Shaping a helical minibinder against RecO

The starting design was a 75-residue helical minibinder that lay against RecO, a bacterial DNA repair protein, mainly through its second helix.

Target sequence: MSWSSIKTEGIVLTVVPVREADRAYNILTPTHGKLEIIGRGAQKGLAKLASHLEPFAVVDVEIIRGQHSTTVISVDRQFTFKKISNELSTRLLAQSSLILLNRYTHELTDDQASYQDLVDWLSFLNVGRDFSATRSTFLLGAFLLKLMKRSGYDVELVNCLACRNEIAPSDFRWHAGKGGLVCSDCVSADKEEWFTARNIEDDVIKLLRFARDSRYEDLIRLALSGVHMESFANMVHDLVSFHLPGRYDRPFWEGILADVELEFQPESV

Starting binder sequence: DYDEAERRIAERLRKMQKVLEEILRRFIRDDDSDYRDRQEAQEELWLAQQNFNYVRKKFRRRLDDDDDDFDDFLR

Backbone model:
């Protein structure tokens, strides 16, 4: 029985130690989607393999499919996003995006475009800026909105989900489960269908549109309000959680705030 | 101010230690969690350990001028 080998470039999304000596890797590729592969001995005796199969790099991998597992044969590091680790804030932001992307990959439909989107995102982060927790949350929310748009779940931020008419300012209602906005007239016309729709401020909608539609370089120039950011973050969380495996109820920004969690919380009295 | 920087680094290490303890507690406490929940916790534990080591090494390296040690952090 012969093996088949695959050669591809990819970016490591997650690493999980397995048994004493091995690691399981999830790698996003431009031609084969996400691949789960086993790096035999990656914990110890294959230091070259371990040093090449790490996040924040584009790697060239050769893998081989056996009867019971897919294992990596060789790895070469093509490019390293070295500056992502210059600041803890950027490192946490990048790590959080890779974990969330890994959980979202079952929704991806265009491997080449999704891979290029990831390369563009990591290249933007590879400037090595130090971001506040608020800015990091905004950028991660933007990454998630763009990811949803790429996968065909583009949130409706202009027209009513029910009547399809453009909604007037201050008439917006937000429905995360159905993925967008609904006007007050349609909510009133069918309160049972829309009773979970909630109020949303115009400025938060503008933040959502800007985050989804603008280049990352433009997103770092916008002055952010703490109050609007809390609403923005919660709304993005509600949207993305419908697409994550199981019941995903953890805030997407939790990993970012590991360094600054107490600064984000309300003051104790 | 050297005392302020040292205090901020110690605070970051303490926060990372709390994250590690919480993830370990989820491992120990949840005997009947499904496979996906345990896999997610293992991923988070590995990252938390890497970040703890990153902060520790970066603190020590402030006296050394070596900005290209991304690979050293991951070991």
């Amino acid at each position: 029985m012969s093996w088949s080998s695959i050669k591809t470039e990819g970016i490591v999304l997650t690493v999980v130690p397995v048994r004493e000596a091995d690691r399981a890797y999830n790698i996003l590729t431009p031609t084969h989607g996400k691949l789960e592969i086993i790096g035999r001995g990656a914990q110890k005796g294959l230091a070259k393999l371990a040093s090449h199969l790490e996040p924040f790099a584009v790697v060239d991998v050769e893998i081989i499919r056996g009867q019971h597992s897919t294992t990596v044969i060789s790895v070469d590091r093509q490019f390293t996003f070295k500056k992502i680790s210059n600041e803890l804030s950027t490192r946490l932001l990048a790590q959080s995006s890779l974990i969330l992307l890994n959980r979202y990959t079952h929704e991806l439909t265009d491997d080449q475009a999704s891979y290029q989107d990831l390369v563009d995102w990591l290249s933007f982060l590879n400037v090595g800026r130090d971001f506040s927790a608020t800015r990091s949350t905004f950028l991660l929310g933007a990454f998630l909105l763009k990811l949803m748009k790429r996968s065909g779940y583009d949130v409706e931020l202009v027209n009513c989900l029910a009547c399809r008419n453009e909604i007037a300012p201050s008439d917006f209602r937000w429905h995360a489960g159905k993925g967008g906005l609904v006007c007050s007239d349609c909510v009133s016309a069918d309160k049972e269908e829309w009773f979970t729709a909630r109020n949303i401020e115009d400025d938060v909608i503008k933040l959502l549109r800007f985050a989804r539609d603008s280049r990352y370089e433009d997103l770092i120039r916008l002055a952010l309000s703490g109050v609007h950011m809390e609403s923005f973050a919660n709304m993005v969380h509600d949207l993305v959680s419908f697409h994550l495996p199981g019941r995903y109820d953890r805030p997407f920004w939790e990993g970012i705030l590991a360094d600054v969690e107490l600064e984000f919380q309300p003051e104790s009295v | 101010d050297y005392d302020e920087a040292e205090r901020r680094i110690a605070e970051r290490l303490r926060k990372m230690q709390k994250v590690l303890e919480e993830i370990l507690r989820r491992f120990i406490r949840d005997d009947d969690s499904d496979y996906r929940d345990r896999q997610e916790a293992q991923e988070e534990l590995w990252l938390a350990q890497q970040n703890f080591n990153y902060v520790r090494k970066k603190f020590r390296r402030r006296l050394d001028d070596d900005d290209d040690d991304f690979d050293d952090f991951l070991r």

Along that helix, binder Q42, E43 and W46 rested on the target strand running from T14 to P17. Binder L47 packed against target Q95 and I99, and N51 hydrogen-bonded to target R91 and Q95. Toward one end, binder E40 and E44 formed salt bridges with target R103. Toward the other, binder Y54 lay against target S85, L88 and R91, with M16 from the first helix also touching target L88.

Nothing here was measured: all structures and effects on binding were predictions. Each step mutated the working design, the best binder so far, and was compared with it.

1. With Q39R and L47F, the binder was predicted to grip the target better. Binder Q39 had only grazed the target, whereas arginine formed a salt bridge with target E36 and packed on V16. At the middle of the helix, phenylalanine kept the leucine's contacts with target Q95 and I99 and also reached P55, as did binder W46. Charge pairing and fuller nonpolar packing were both plausible causes, and both mutations were carried forward.

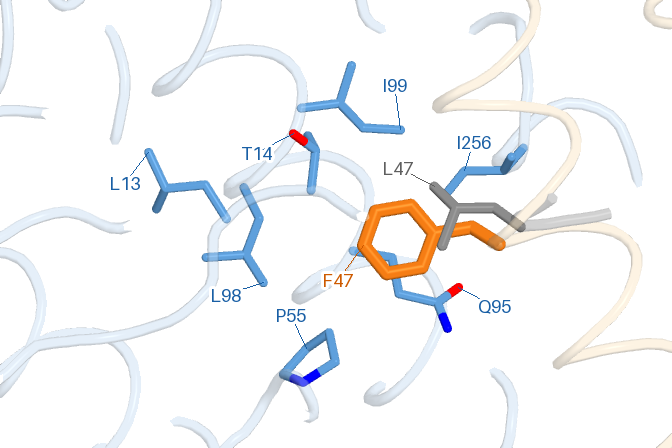
L47F among target P55, Q95 and I99, with the old side chain in gray, the new one in orange and target residues in blue. Throughout, dashed lines are the polar contacts of just the one model drawn; the discussion ignores those that don't recur across predictions.

2. L13Q, V19W, W46E and Y54W were computed to be strongly unfavorable. No reliable pose emerged, so only the old contacts offered clues. Binder W46 had covered target V15, P17 and P55, a nonpolar patch that probably suited glutamate poorly. Binder V19 had touched target A258, Y54 had lain against target L88 and R91, and L13 had made no lasting contact. No single cause could be identified, and the set was discarded.

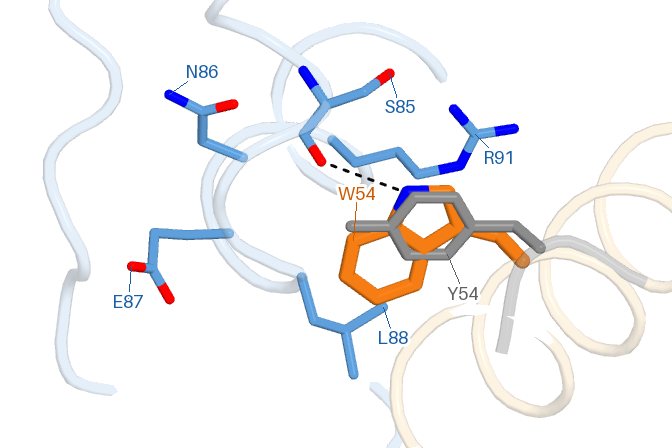
Y54W beside target S85, L88 and R91.

3. R12E, M16Q, E44K and Y54W left the predicted hold on the target tighter. The binder shifted, and in its first helix E12 packed on target L257 while Q16 only brushed that region; their predecessors had both touched target L88. Binder K44 gave up the glutamate's salt bridges to target R103 and R250 but paired with E254 and packed on I99, while binder D37 took up a bridge to R103. Binder W54 preserved the hydrogen bond to the target S85 backbone and extended its packing to E87, so tryptophan could evidently be accommodated there. All four mutations entered the working design, with the credit undivided.

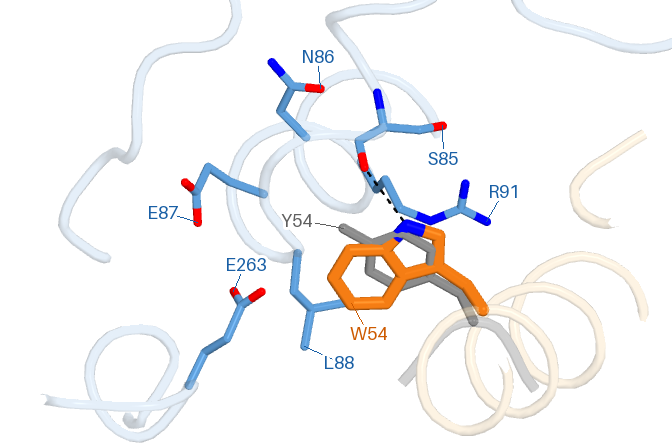
Y54W near target S85, E87, L88 and R91.

4. When F47S and N51Q were introduced, predicted binding declined. Serine at binder position 47 lost target P55 and scarcely reached Q95 and I99, probably leaving a gap where the ring had been. The longer glutamine at 51 still hydrogen-bonded to target R91, but no longer to Q95. Either loss could have mattered, and neither mutation was kept.

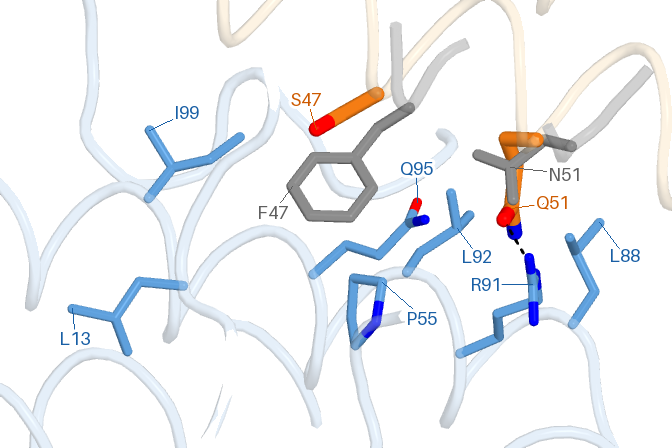
N51Q and F47S with target P55, R91, Q95 and I99.

5. Predicted affinity with R8K, E43L and R75I was essentially unaltered. Binder E43 had hydrogen-bonded to target T14 and N102; leucine could not, but packed on T14 and I99, perhaps a fair exchange. Binder K8 touched target V260 in place of L262, and the terminal position 75 stayed out of contact. The working design stood.

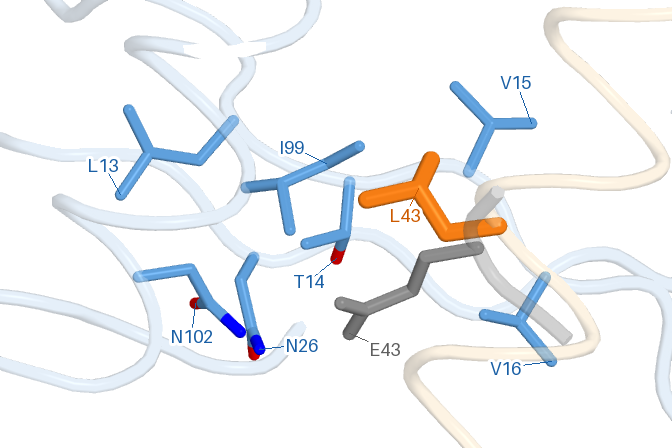
E43L near target T14, V16, I99 and N102.

6. With R8K, D71Q and R75Y, the modelled grip was about the same. This time binder K8 lost the arginine's contact with target L262 and found no replacement, suggesting that the contact contributed little. Positions 71 and 75, in the binder's third helix and tail, had no stable target contacts before or after. Nothing was carried forward.

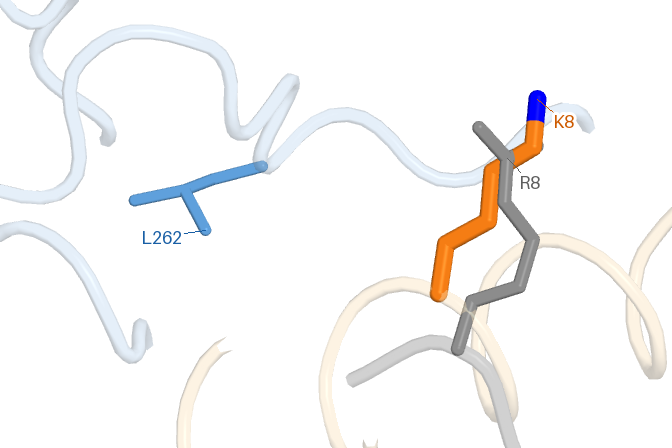
R8K beside target L262.

7. D34E, R36K, E40D and R75L were predicted to be unfavorable. Binder E40 had bridged to target R103 and R250, hydrogen-bonded to Y248 and packed on I99. Aspartate has the same charge but is one carbon shorter, and it hardly reached the target. Binder K36 also lost the arginine's packing on target R103 and P245, while E34 and L75 made no lasting contact. Lost reach at position 40 was the likeliest explanation, and the set was dropped.

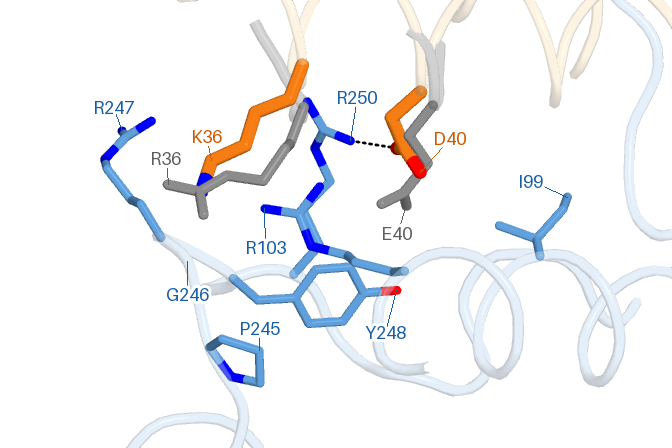
E40D and R36K near target R103, P245, Y248 and R250.

8. Q42M, K44Y, W54V and R62F left the computed hold looser. The pose moved, and valine at binder position 54 touched only target R91, losing the S85 backbone bond and the tryptophan's broad packing. Binder Y44 replaced the salt bridge to target E254 with a hydrogen bond, M42 added a contact with target P17, and F62 lay clear of the target. The smaller side chain at 54 may have cost more than the others gained. None was retained.

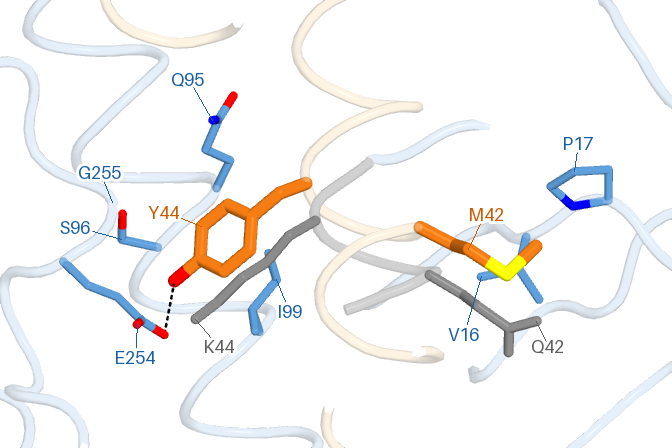
K44Y and Q42M with target V16, P17, I99 and E254.

9. When V55L and D72E were introduced, predicted binding held steady. Binder V55 had touched target L88 in the starting design but no longer did, and the larger leucine did not recover the contact. Position 72 was also away from the interface. Near target Y248, binder F27 gained packing and E40 lost its hydrogen bond. The working design stayed as it was.

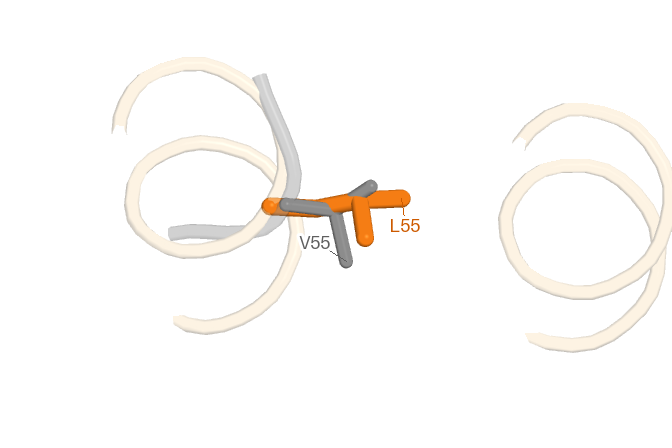
V55L, with no target residue close enough to be drawn.

10. Predicted affinity with R36Q, D37K, Q42V and F59M was compromised. Reversing the charge at binder position 37 removed the salt bridge to target R103 and put lysine against Y248, in an arginine-rich region that probably disfavored another positive charge. Binder Q36 and M59 made no stable contacts, while V42 still packed on target V16. The pose also shifted, taking binder E40 off target Y248. The set was rejected.

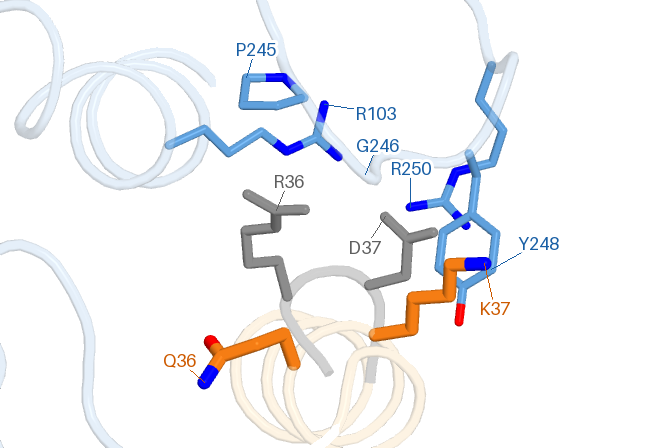
D37K and R36Q near target R103, P245 and Y248.

11. With Q16N, E40Y, W54D and D71E, the binder was predicted to grip far worse. No dependable pose was found. Binder position 16 had been marginal and 71 out of contact, but E40 had made salt bridges and W54 had covered target E87, L88 and R91. A small acid beside target E87 and L88 looked a poor substitute for tryptophan, though its effect could not be separated from that of E40Y. All four were discarded.

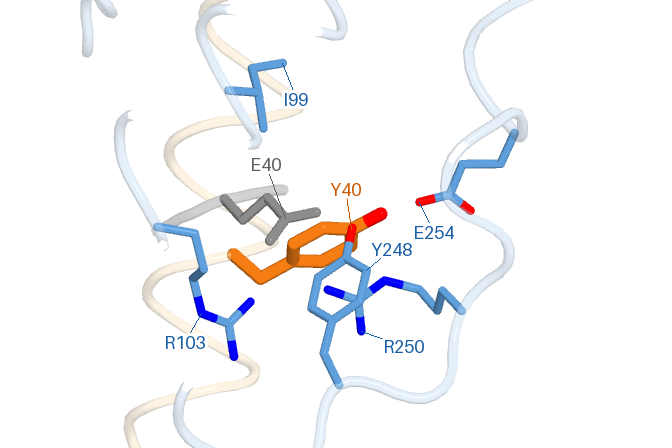
E40Y, with the variant laid onto the earlier design's pose, near target I99, R103, Y248 and E254.

12. E21R, R36G, D37Y and E43A had no clear computed effect. Binder G36 lost the arginine's packing, but also its like-charge encounter with target R103. Binder Y37 exchanged the R103 salt bridge for packing on target R247, and R21 made no contact. Alanine at 43 kept only a contact with target T14, suggesting, as leucine had, that the glutamate's hydrogen bonds were dispensable. The working design was unchanged.

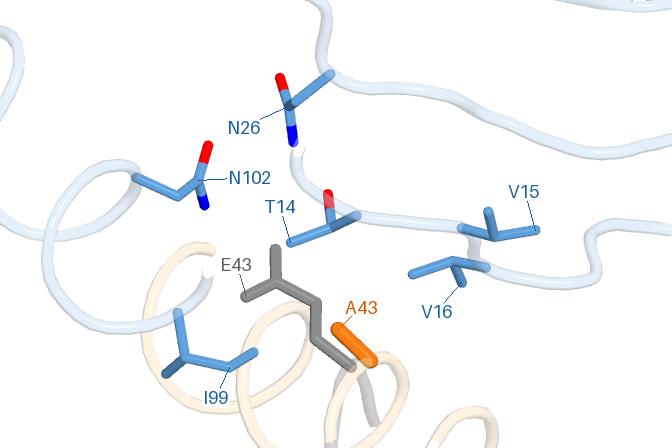
E43A near target T14, V16 and N102.

13. R36K and Q50E left the predicted hold about as it was. Binder K36 only skimmed target R103 and H106, and E50 remained at the fringe of target R91 without forming a salt bridge. The tolerance of R36K here strengthened the suspicion that E40D had caused the loss in step 7. Neither mutation was adopted.

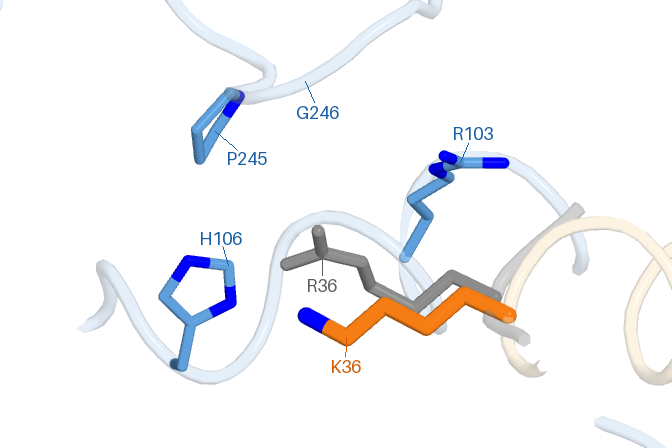
R36K near target R103, H106 and P245.

14. When R8K, I23L and E40Y were introduced, predicted binding improved. Binder Y40 gave up the glutamate's salt bridges but packed on target I99, R103 and Y248, and turned a like-charge approach to E254 into a hydrogen bond. Binder L23 reached target Y248, which isoleucine had not, and F27 joined it, while binder L13 settled on target L88. Since R8K had appeared only in neutral steps and barely engaged the target, the gain probably came from position 23, 40 or both. E40Y alone was therefore unlikely to explain step 11. All three mutations were carried forward.

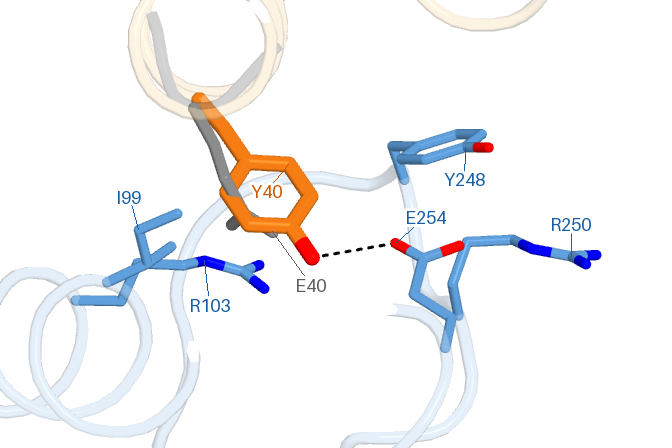
E40Y among target I99, R103, Y248 and E254.

15. Predicted affinity with D1E, L13V, L23M and F47W was severely compromised. Binder W47 kept the phenylalanine's partners and added target F56 and L98, while M23 still touched target Y248. The shorter V13 lost target L88, and E1 made no lasting contact. These contacts did not explain so large a drop; crowding by the tryptophan and lost support from L13 were both possible. The set was discarded.

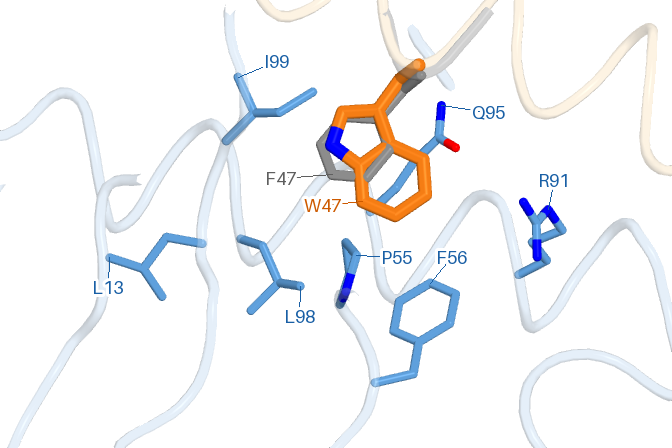
F47W among target P55, F56, Q95, L98 and I99.

The best design was the one from step 14, carrying R8K, R12E, M16Q, I23L, Q39R, E40Y, E44K, L47F and Y54W. It had a confidently modelled interface and was predicted to bind far better than the start.

Final binder sequence: DYDEAERKIAEELRKQQKVLEELLRRFIRDDDSDYRDRRYAQEKLWFAQQNFNWVRKKFRRRLDDDDDDFDDFLR

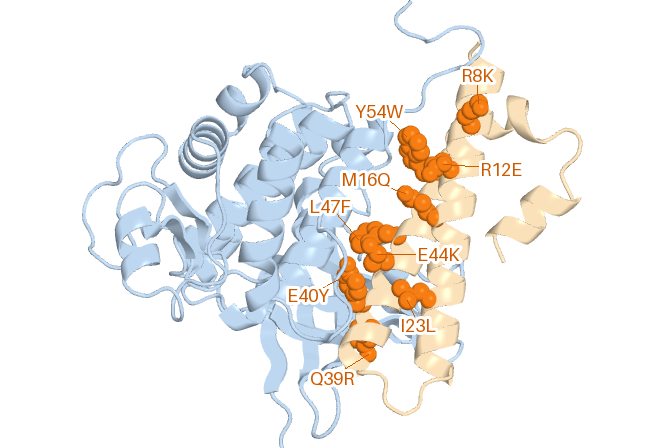
The final complex, with the target in pale blue, the binder in pale orange and side chains that differ from the start as orange spheres.

The predictions favored a second helix lined with aromatic side chains: binder Y40 against target I99, R103 and Y248, W46 on target V15 and P55, F47 among target P55, Q95 and I99, and W54 over target E87, L88 and R91. Polar partners lay between them, with binder R39 and K44 pairing with target E36 and E254, and N51 bonding to target R91 and Q95. From the first helix, binder L13 supported the interface at target L88, and L23 and F27 at target Y248.

Because mutations came in groups, the warnings were inferences too. Predicted losses accompanied serine or tryptophan at binder position 47, small residues at 54, aspartate at 40, glutamate at 46, lysine at 37 and replacement of L13. Binder positions 8, 36, 43 and the tail appeared tolerant. Overall, the predictions favored well-fitted rings flanked by complementary charges, and extra contacts alone did not guarantee a gain.